# Minibinder design against a TonB C-terminal domain

The target was a TonB C-terminal domain-containing protein from Betaproteobacteria.

Target sequence: MLYAEAWARKIQLNMTFDMVREAAQKPHTDPLVTVAIRSDGSVESVTFVRPSGVPELDAAIRRIVQSQAPYPPFPPGLARDYDVVEIRRTWFFDMAVRLY

Starting binder: NNEEEDQLLSPRDKFVAAVARSHKIYKVFLKRAEAKGDKKLMFKFMALFDKYVEILRDPKVDKDAVIKEFEKKLKKL

The predicted pose of the binder on its target:
């Protein structure tokens, strides 16, 4: 989905790694996170399908997502069909934040 | 049951699993370069990882073979 890919790219291009740097140095899994975005670009929910095992890192992920809201509103074609889009990605941390 | 889940893995799930395997390998090299303060090498490792993720996106590619090639290239840098 084009909206979801653009959303993930925006997260990766912003300077988000600074917000997680210390927490991401602890041993952790690669968390699987569902972010629900409303048609107006507001965040409906952040759900950890698989948390990282480090509560500080999971909290930082919430802050990254919430701090960049509101996101772009849905384009007309998407807004016609959906009130909410769920974007489910695995988060990887090295010297950057990567979403797949 | 993990056996049923493995047999039903989507192309996307297979892609993400391959990325996770590659990321674990690559982080070892990245951390070694970071410990030496070698920023040039860190950028080379990051670029190589990003390149191989794009290769892994193709559902037709032999992901095990690609990951082995990736690791070999990491070792040569």
């Amino acid at each position: 989905m084009l909206y979801a890919e653009a959303w993930a790219r925006k997260i990766q291009l912003n300077m988000t790694f600074d917000m997680v740097r210390e927490a991401a140095q602890k041993p952790h899994t690669d968390p699987l996170v569902t972010v629900a975005i409303r048609s107006d670009g507001s965040v409906e929910s952040v759900t950890f399908v698989r948390p990282s095992g480090v509560p500080e890192l999971d909290a930082a992920i919430r802050r990254i997502v919430q701090s960049q809201a509101p996101y772009p509103p849905f384009p007309p074609g998407l807004a016609r069909d959906y009130d909410v889009v769920e974007i489910r990605r695995t988060w990887f941390f090295d010297m950057a934040v990567r979403l797949y | 049951n993990n056996e049923e889940e493995d047999q039903l893995l989507s192309p996307r799930d297979k892609f993400v699993a391959a990325v996770a395997r590659s990321h674990k390998i690559y982080k070892v090299f990245l951390k070694r370069a970071e410990a030496k303060g070698d920023k040039k090498l860190m950028f080379k490792f990051m670029a190589l990882f990003d390149k191989y993720v794009e290769i892994l996106r193709d559902p037709k590619v032999d992901k095990d073979a690609v990951i082995k090639e990736f690791e070999k290239k990491l070792k040569k840098l």

All structures and binding outcomes were computed, not measured.

## Mutant 1

The binder's glutamate 34 was changed to aspartate and valine 53 to glycine. Glu34 had grazed the target's Met95, and Val53 had packed against its Tyr100.

The pair was predicted to be severely damaging, and no reliable complex emerged. Glycine removes packing and can weaken a helix, though its share of the loss was unclear.

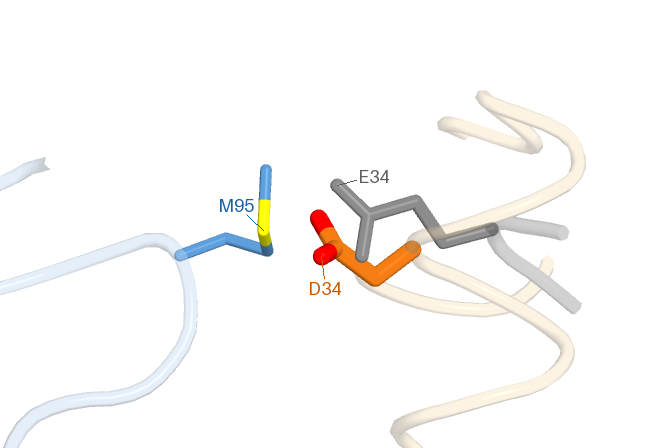
Glutamate 34 to aspartate, overlaid on the earlier pose near Met95, with the old side chain gray, the new orange and target residues blue. In every panel, a dashed line is a polar contact in that particular model; the discussion ignores those that don't recur across predictions.

## Mutant 2

Alanine 20, which rested on the target's Phe92, went to lysine, again alongside glutamate 34 to aspartate.

These changes were predicted to be strongly deleterious. Lys20 still touched Phe92 but approached the target's Arg50, suggesting charge repulsion. Asp34 made no stable contact.

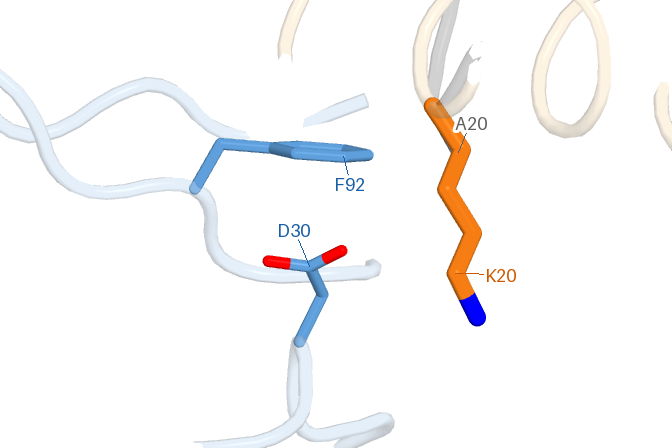
Alanine 20 to lysine, with target Asp30 and Phe92.

## Mutant 3

Phenylalanine 15 went to leucine, valine 16 to serine and valine 53 to threonine. Phe15 and Val53 had packed on the target's Tyr100, and Val16 on its Thr90.

The set was predicted to be neutral and was not kept. Leu15 and Thr53 preserved the packing, while Ser16 and Thr53 hydrogen-bonded to Tyr100, perhaps offsetting lost hydrophobic surface.

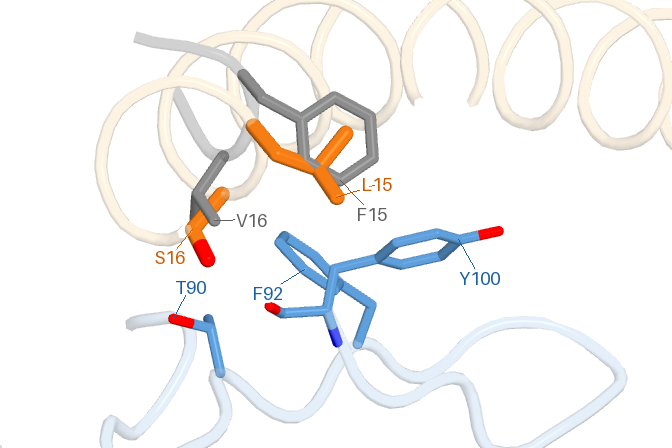
Valine 16 to serine and phenylalanine 15 to leucine, with target Thr90, Phe92 and Tyr100.

## Mutant 4

Aspartate 6 became arginine, leucine 9 aspartate and aspartate 50 glutamate. Only Asp50 had a steady contact, a salt bridge to the target's Arg98.

This mutant was predicted to be advantageous and became the running best. The longer Glu50 kept the bridge and also packed against Arg98, although the binder's Tyr26 lost its hydrogen bond there. Arg6 and Asp9 showed no persistent contacts. Extra reach at 50 may have helped, but was not tested alone.

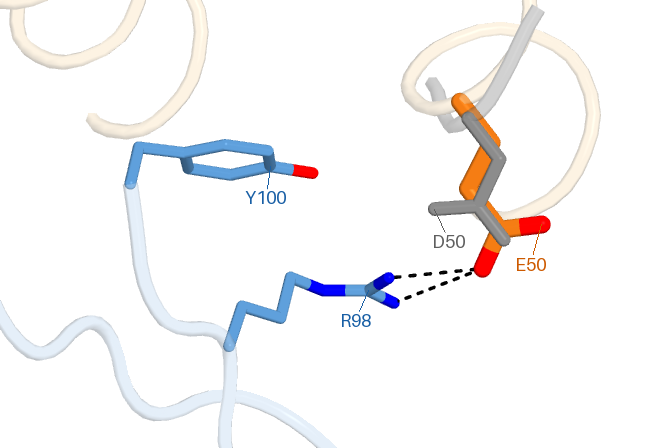
Aspartate 50 to glutamate, with target Arg98 and Tyr100.

## Mutant 5

Glutamate 5 was changed to lysine and lysine 27 to methionine. Glu5 had no stable partner, while Lys27 hydrogen-bonded to the backbone of the target's Phe93.

The prediction was for a highly damaging effect. Met27 packed on the target's Asp94 but could not replace that bond, a plausible cause. The binder's His23 also lost its hydrogen bond to Asp94.

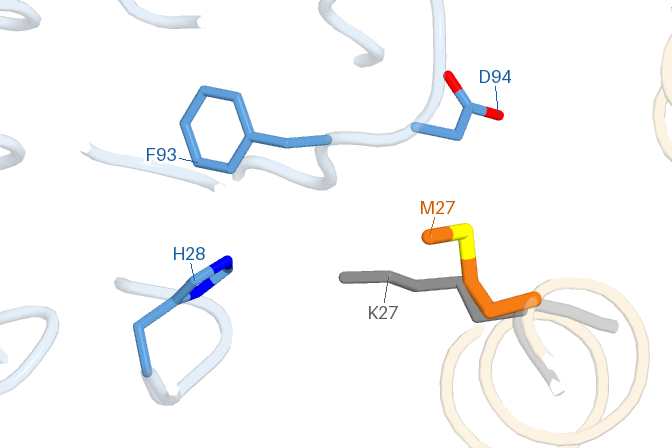
Lysine 27 to methionine, with target His28, Phe93 and Asp94.

## Mutant 6

Lysine 27 to methionine was made alone, at the residue that bonded to the target's Phe93 backbone.

By itself it was predicted to be strongly deleterious, enough to account for the previous result. Met27 again leaned on the target's Asp94, suggesting that packing was no substitute for lysine's charged hydrogen-bond donor.

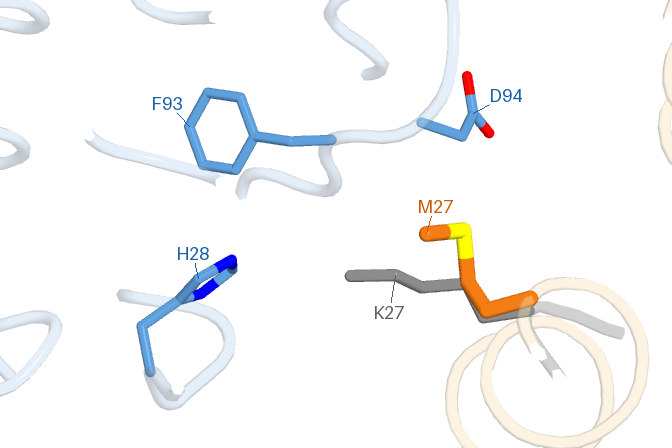
Lysine 27 to methionine as a single change, with target His28, Phe93 and Asp94.

## Mutant 7

Valine 19, packed against the target's Phe92 and Tyr100, was changed to threonine.

This was predicted to be severely damaging. Thr19 touched both residues, and the binder's Tyr26 even regained its bond to the target's Arg98. Since threonine and valine are similar in shape, the likely cost was placing a hydroxyl in a hydrophobic patch.

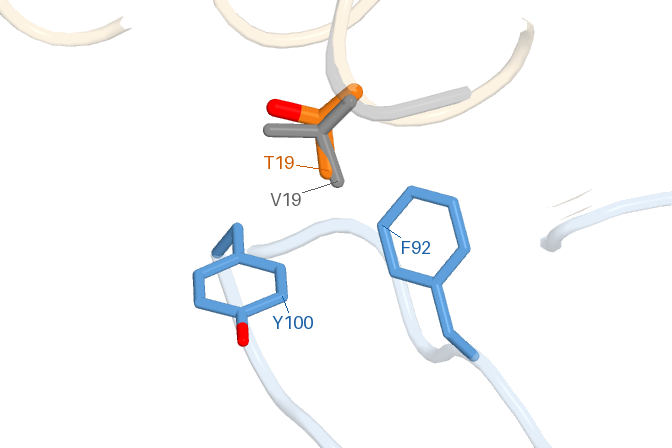
Valine 19 to threonine, with target Phe92 and Tyr100.

## Mutant 8

Glutamate 5 to lysine, at a site without steady contacts, was paired with methionine 46 to serine. Met46 had packed on the target's Met95.

The combination was predicted to be beneficial and was carried forward. Ser46 hydrogen-bonded to the target's Arg98, while Lys5 found no lasting partner. Another polar contact around that arginine may have helped, though neither change was isolated.

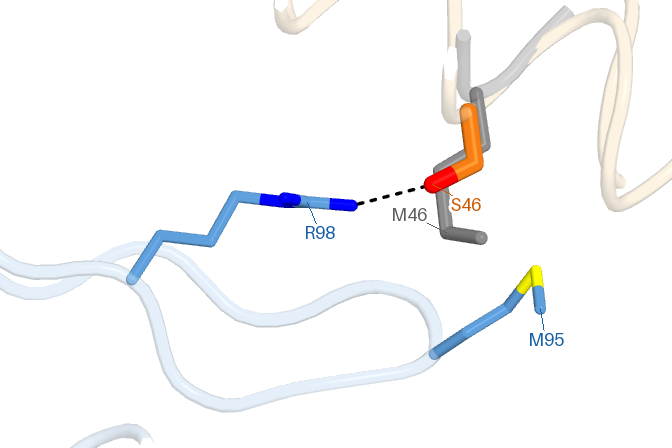
Methionine 46 to serine, with target Met95 and Arg98.

## Mutant 9

Phenylalanine 43 went to leucine and phenylalanine 49 to threonine. Phe43 had touched the target's Met95, and Phe49 its Arg98 and Tyr100.

Together they were predicted to be highly deleterious, leaving no dependable pose. Losing both rings probably removed packing at the interface, and perhaps within the binder.

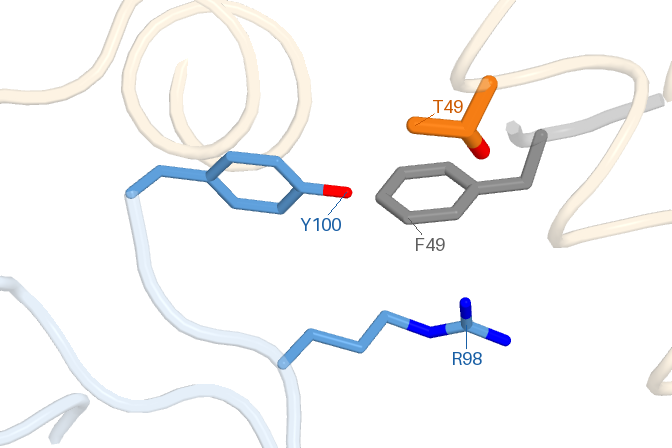
Phenylalanine 49 to threonine, overlaid on the earlier pose by target Arg98 and Tyr100.

## Mutant 10

Lysine 27 became tyrosine, leucine 30 aspartate and glutamate 50 glutamine. On the target, these had respectively bonded to the Phe93 backbone, packed on Asp94 and Met95, and formed a salt bridge with Arg98.

A severely damaging effect was predicted, with no trustworthy complex. Any change could have contributed, since the set removed the lysine donor, put an acid near Asp94 and neutralized Arg98's partner.

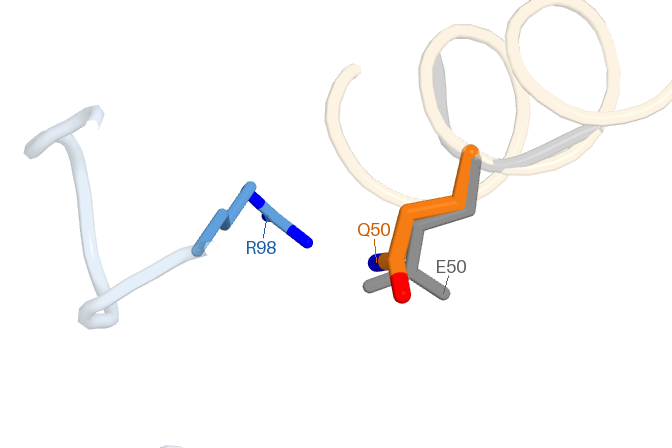
Glutamate 50 to glutamine, overlaid on the earlier pose by target Arg98.

## Mutant 11

Phenylalanine 15 was changed to tyrosine, leucine 30 to lysine and serine 46 to glycine. Their target partners had been Tyr100, Asp94 with Met95, and Arg98, respectively.

The trio was predicted to be strongly deleterious, and its placement was uncertain. Added polarity at two packing sites or loss of the serine hydroxyl might have been responsible.

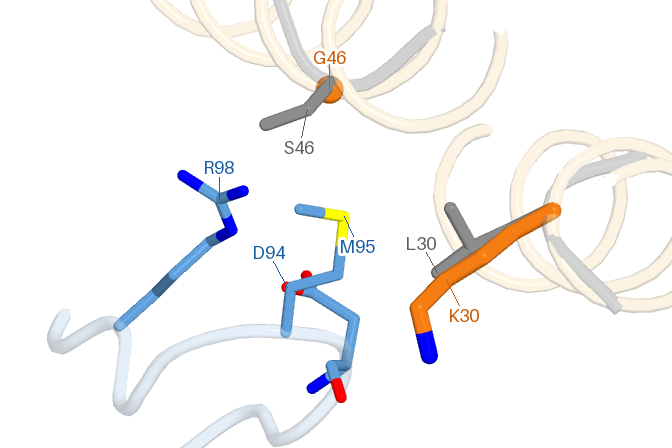
Leucine 30 to lysine and serine 46 to glycine, overlaid on the earlier pose by target Asp94, Met95 and Arg98.

## Mutant 12

Serine 10, a loop residue with no steady target contact, went to glutamine.

The change was predicted to be advantageous, giving a new running best. Gln10 packed on the target's Arg88, and the pose shifted. The binder's Glu4 reached the target's Asp83 and Val84, albeit near the like-charged Glu44. The binder's Arg12 lost its bond to target Tyr100 but escaped the positive Arg89, and Leu30 left target Met95. The longer side chain may have helped seat the binder's N-terminal strand against the target.

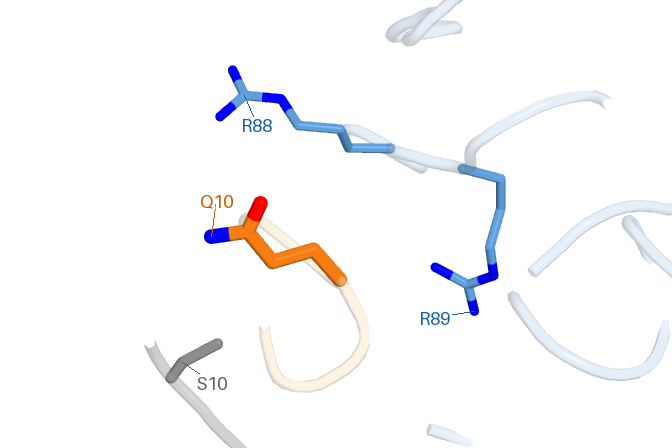
Serine 10 to glutamine, with the old binder overlaid on the new pose by target Arg88 and Arg89.

## Mutant 13

Phenylalanine 15 went to valine, lysine 27 to isoleucine and glutamate 50 to tyrosine. They had engaged the target's Tyr100, Phe93 backbone and Arg98, respectively.

This set was predicted to be highly damaging and gave no reliable pose. Neither the backbone bond nor the salt bridge could form with the new side chains, a likely explanation.

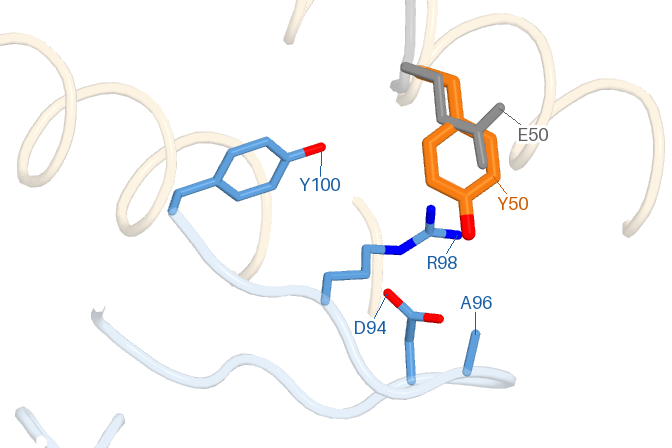
Glutamate 50 to tyrosine, overlaid on the earlier pose by target Asp94, Ala96, Arg98 and Tyr100.

## Mutant 14

Alanine 20 became leucine and lysine 27 asparagine. Ala20 had sat against the target's Phe92, and Lys27 had bonded to its Phe93 backbone.

The pair was predicted to be severely deleterious, with no credible binding mode. Leucine may have been too bulky, or asparagine too short to reach the backbone.

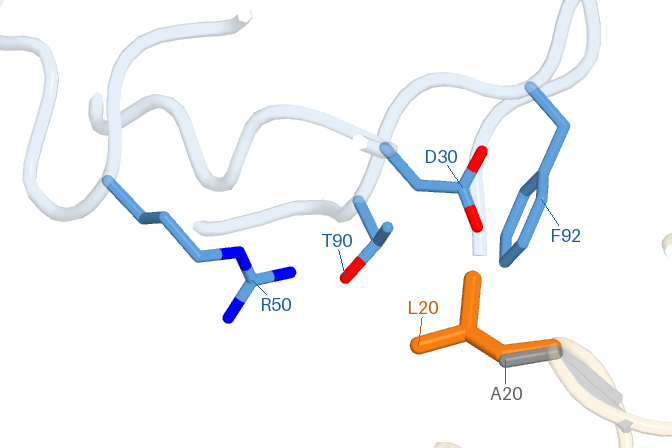
Alanine 20 to leucine, overlaid on the earlier pose by target Asp30, Arg50, Thr90 and Phe92.

## Mutant 15

Phenylalanine 15, on the target's Tyr100, was changed to histidine, and leucine 30, on its Asp94, to tyrosine.

A strongly damaging effect was predicted. Tyr30 touched the target's Asp94 and Met95, but His15 had no stable contact. Lost hydrophobic packing on Tyr100 was a plausible cause.

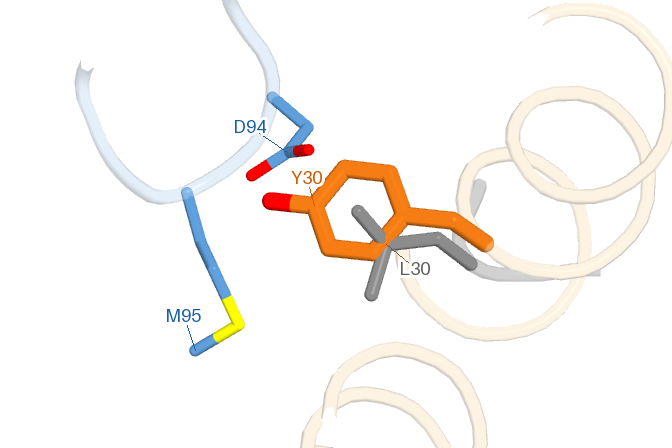
Leucine 30 to tyrosine, with target Asp94 and Met95.

## Mutant 16

Lysine 5 went to glutamate, arginine 6 to aspartate and aspartate 9 to leucine, restoring the starting residues. In the running best, Lys5 paired through its backbone with the target's Asp83 and Val84, and Asp9 with its Glu86 and Arg88. Arg6 formed salt bridges with target Glu44 and Glu86, and Asp9 with Arg89.

The reversion was predicted to be deleterious. The pose shifted, and all three positions lost steady contact, suggesting that complementary charges had held the strand in place.

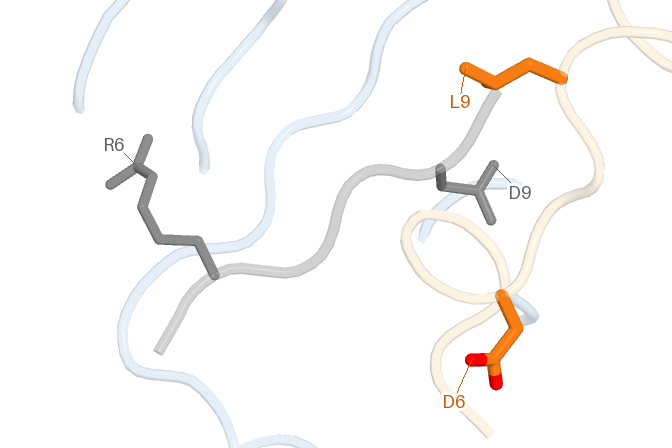
Aspartate 9 to leucine and arginine 6 to aspartate, with the old binder overlaid on the new pose and no target residue near enough to draw.

## The final design

Mutant 12 was the best overall and was predicted to bind far better than the start. It carried Lys5, Arg6, Asp9, Gln10, Ser46 and Glu50.

Final binder: NNEEKRQLDQPRDKFVAAVARSHKIYKVFLKRAEAKGDKKLMFKFSALFEKYVEILRDPKVDKDAVIKEFEKKLKKL

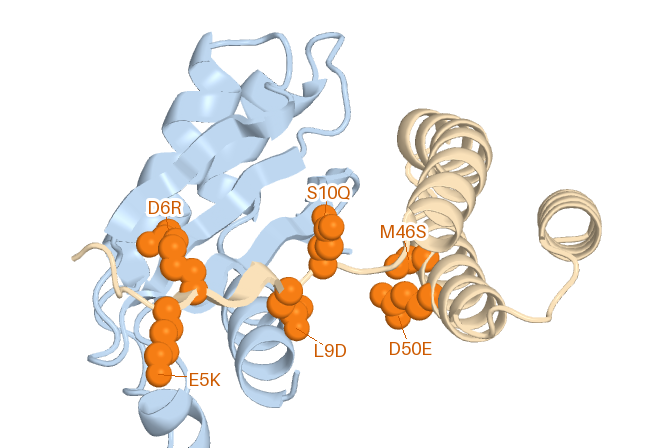
The final complex, with the target pale blue, the binder pale orange and the changed side chains as orange spheres.

## What the predictions favored

On the binder's helices, the predictions favored hydrophobic cover for the target's Phe92 and Tyr100, especially Val19, supported by Phe15, a small Ala20, Phe49 and Val53. Leucine at 15 and threonine at 53 were tolerated in combination. Beside this patch, the best design used Lys27 for the target's Phe93 backbone, His23 and Tyr26 for its Asp94, and Ser46 and Glu50 for its Arg98.

At the N terminus, they favored a strand paired with target residues 83 to 88. It had positive side chains at 5 and 6 near the target's acids, Asp9 opposite its Arg89, and Gln10 on its Arg88.

The clearest things to avoid were a polar residue at binder position 19 and loss of Lys27. Larger residues at 20, glycine in the second helix, and replacing Leu30, Glu50 or the phenylalanines at 43 and 49 also looked risky, but were only tested alongside other changes.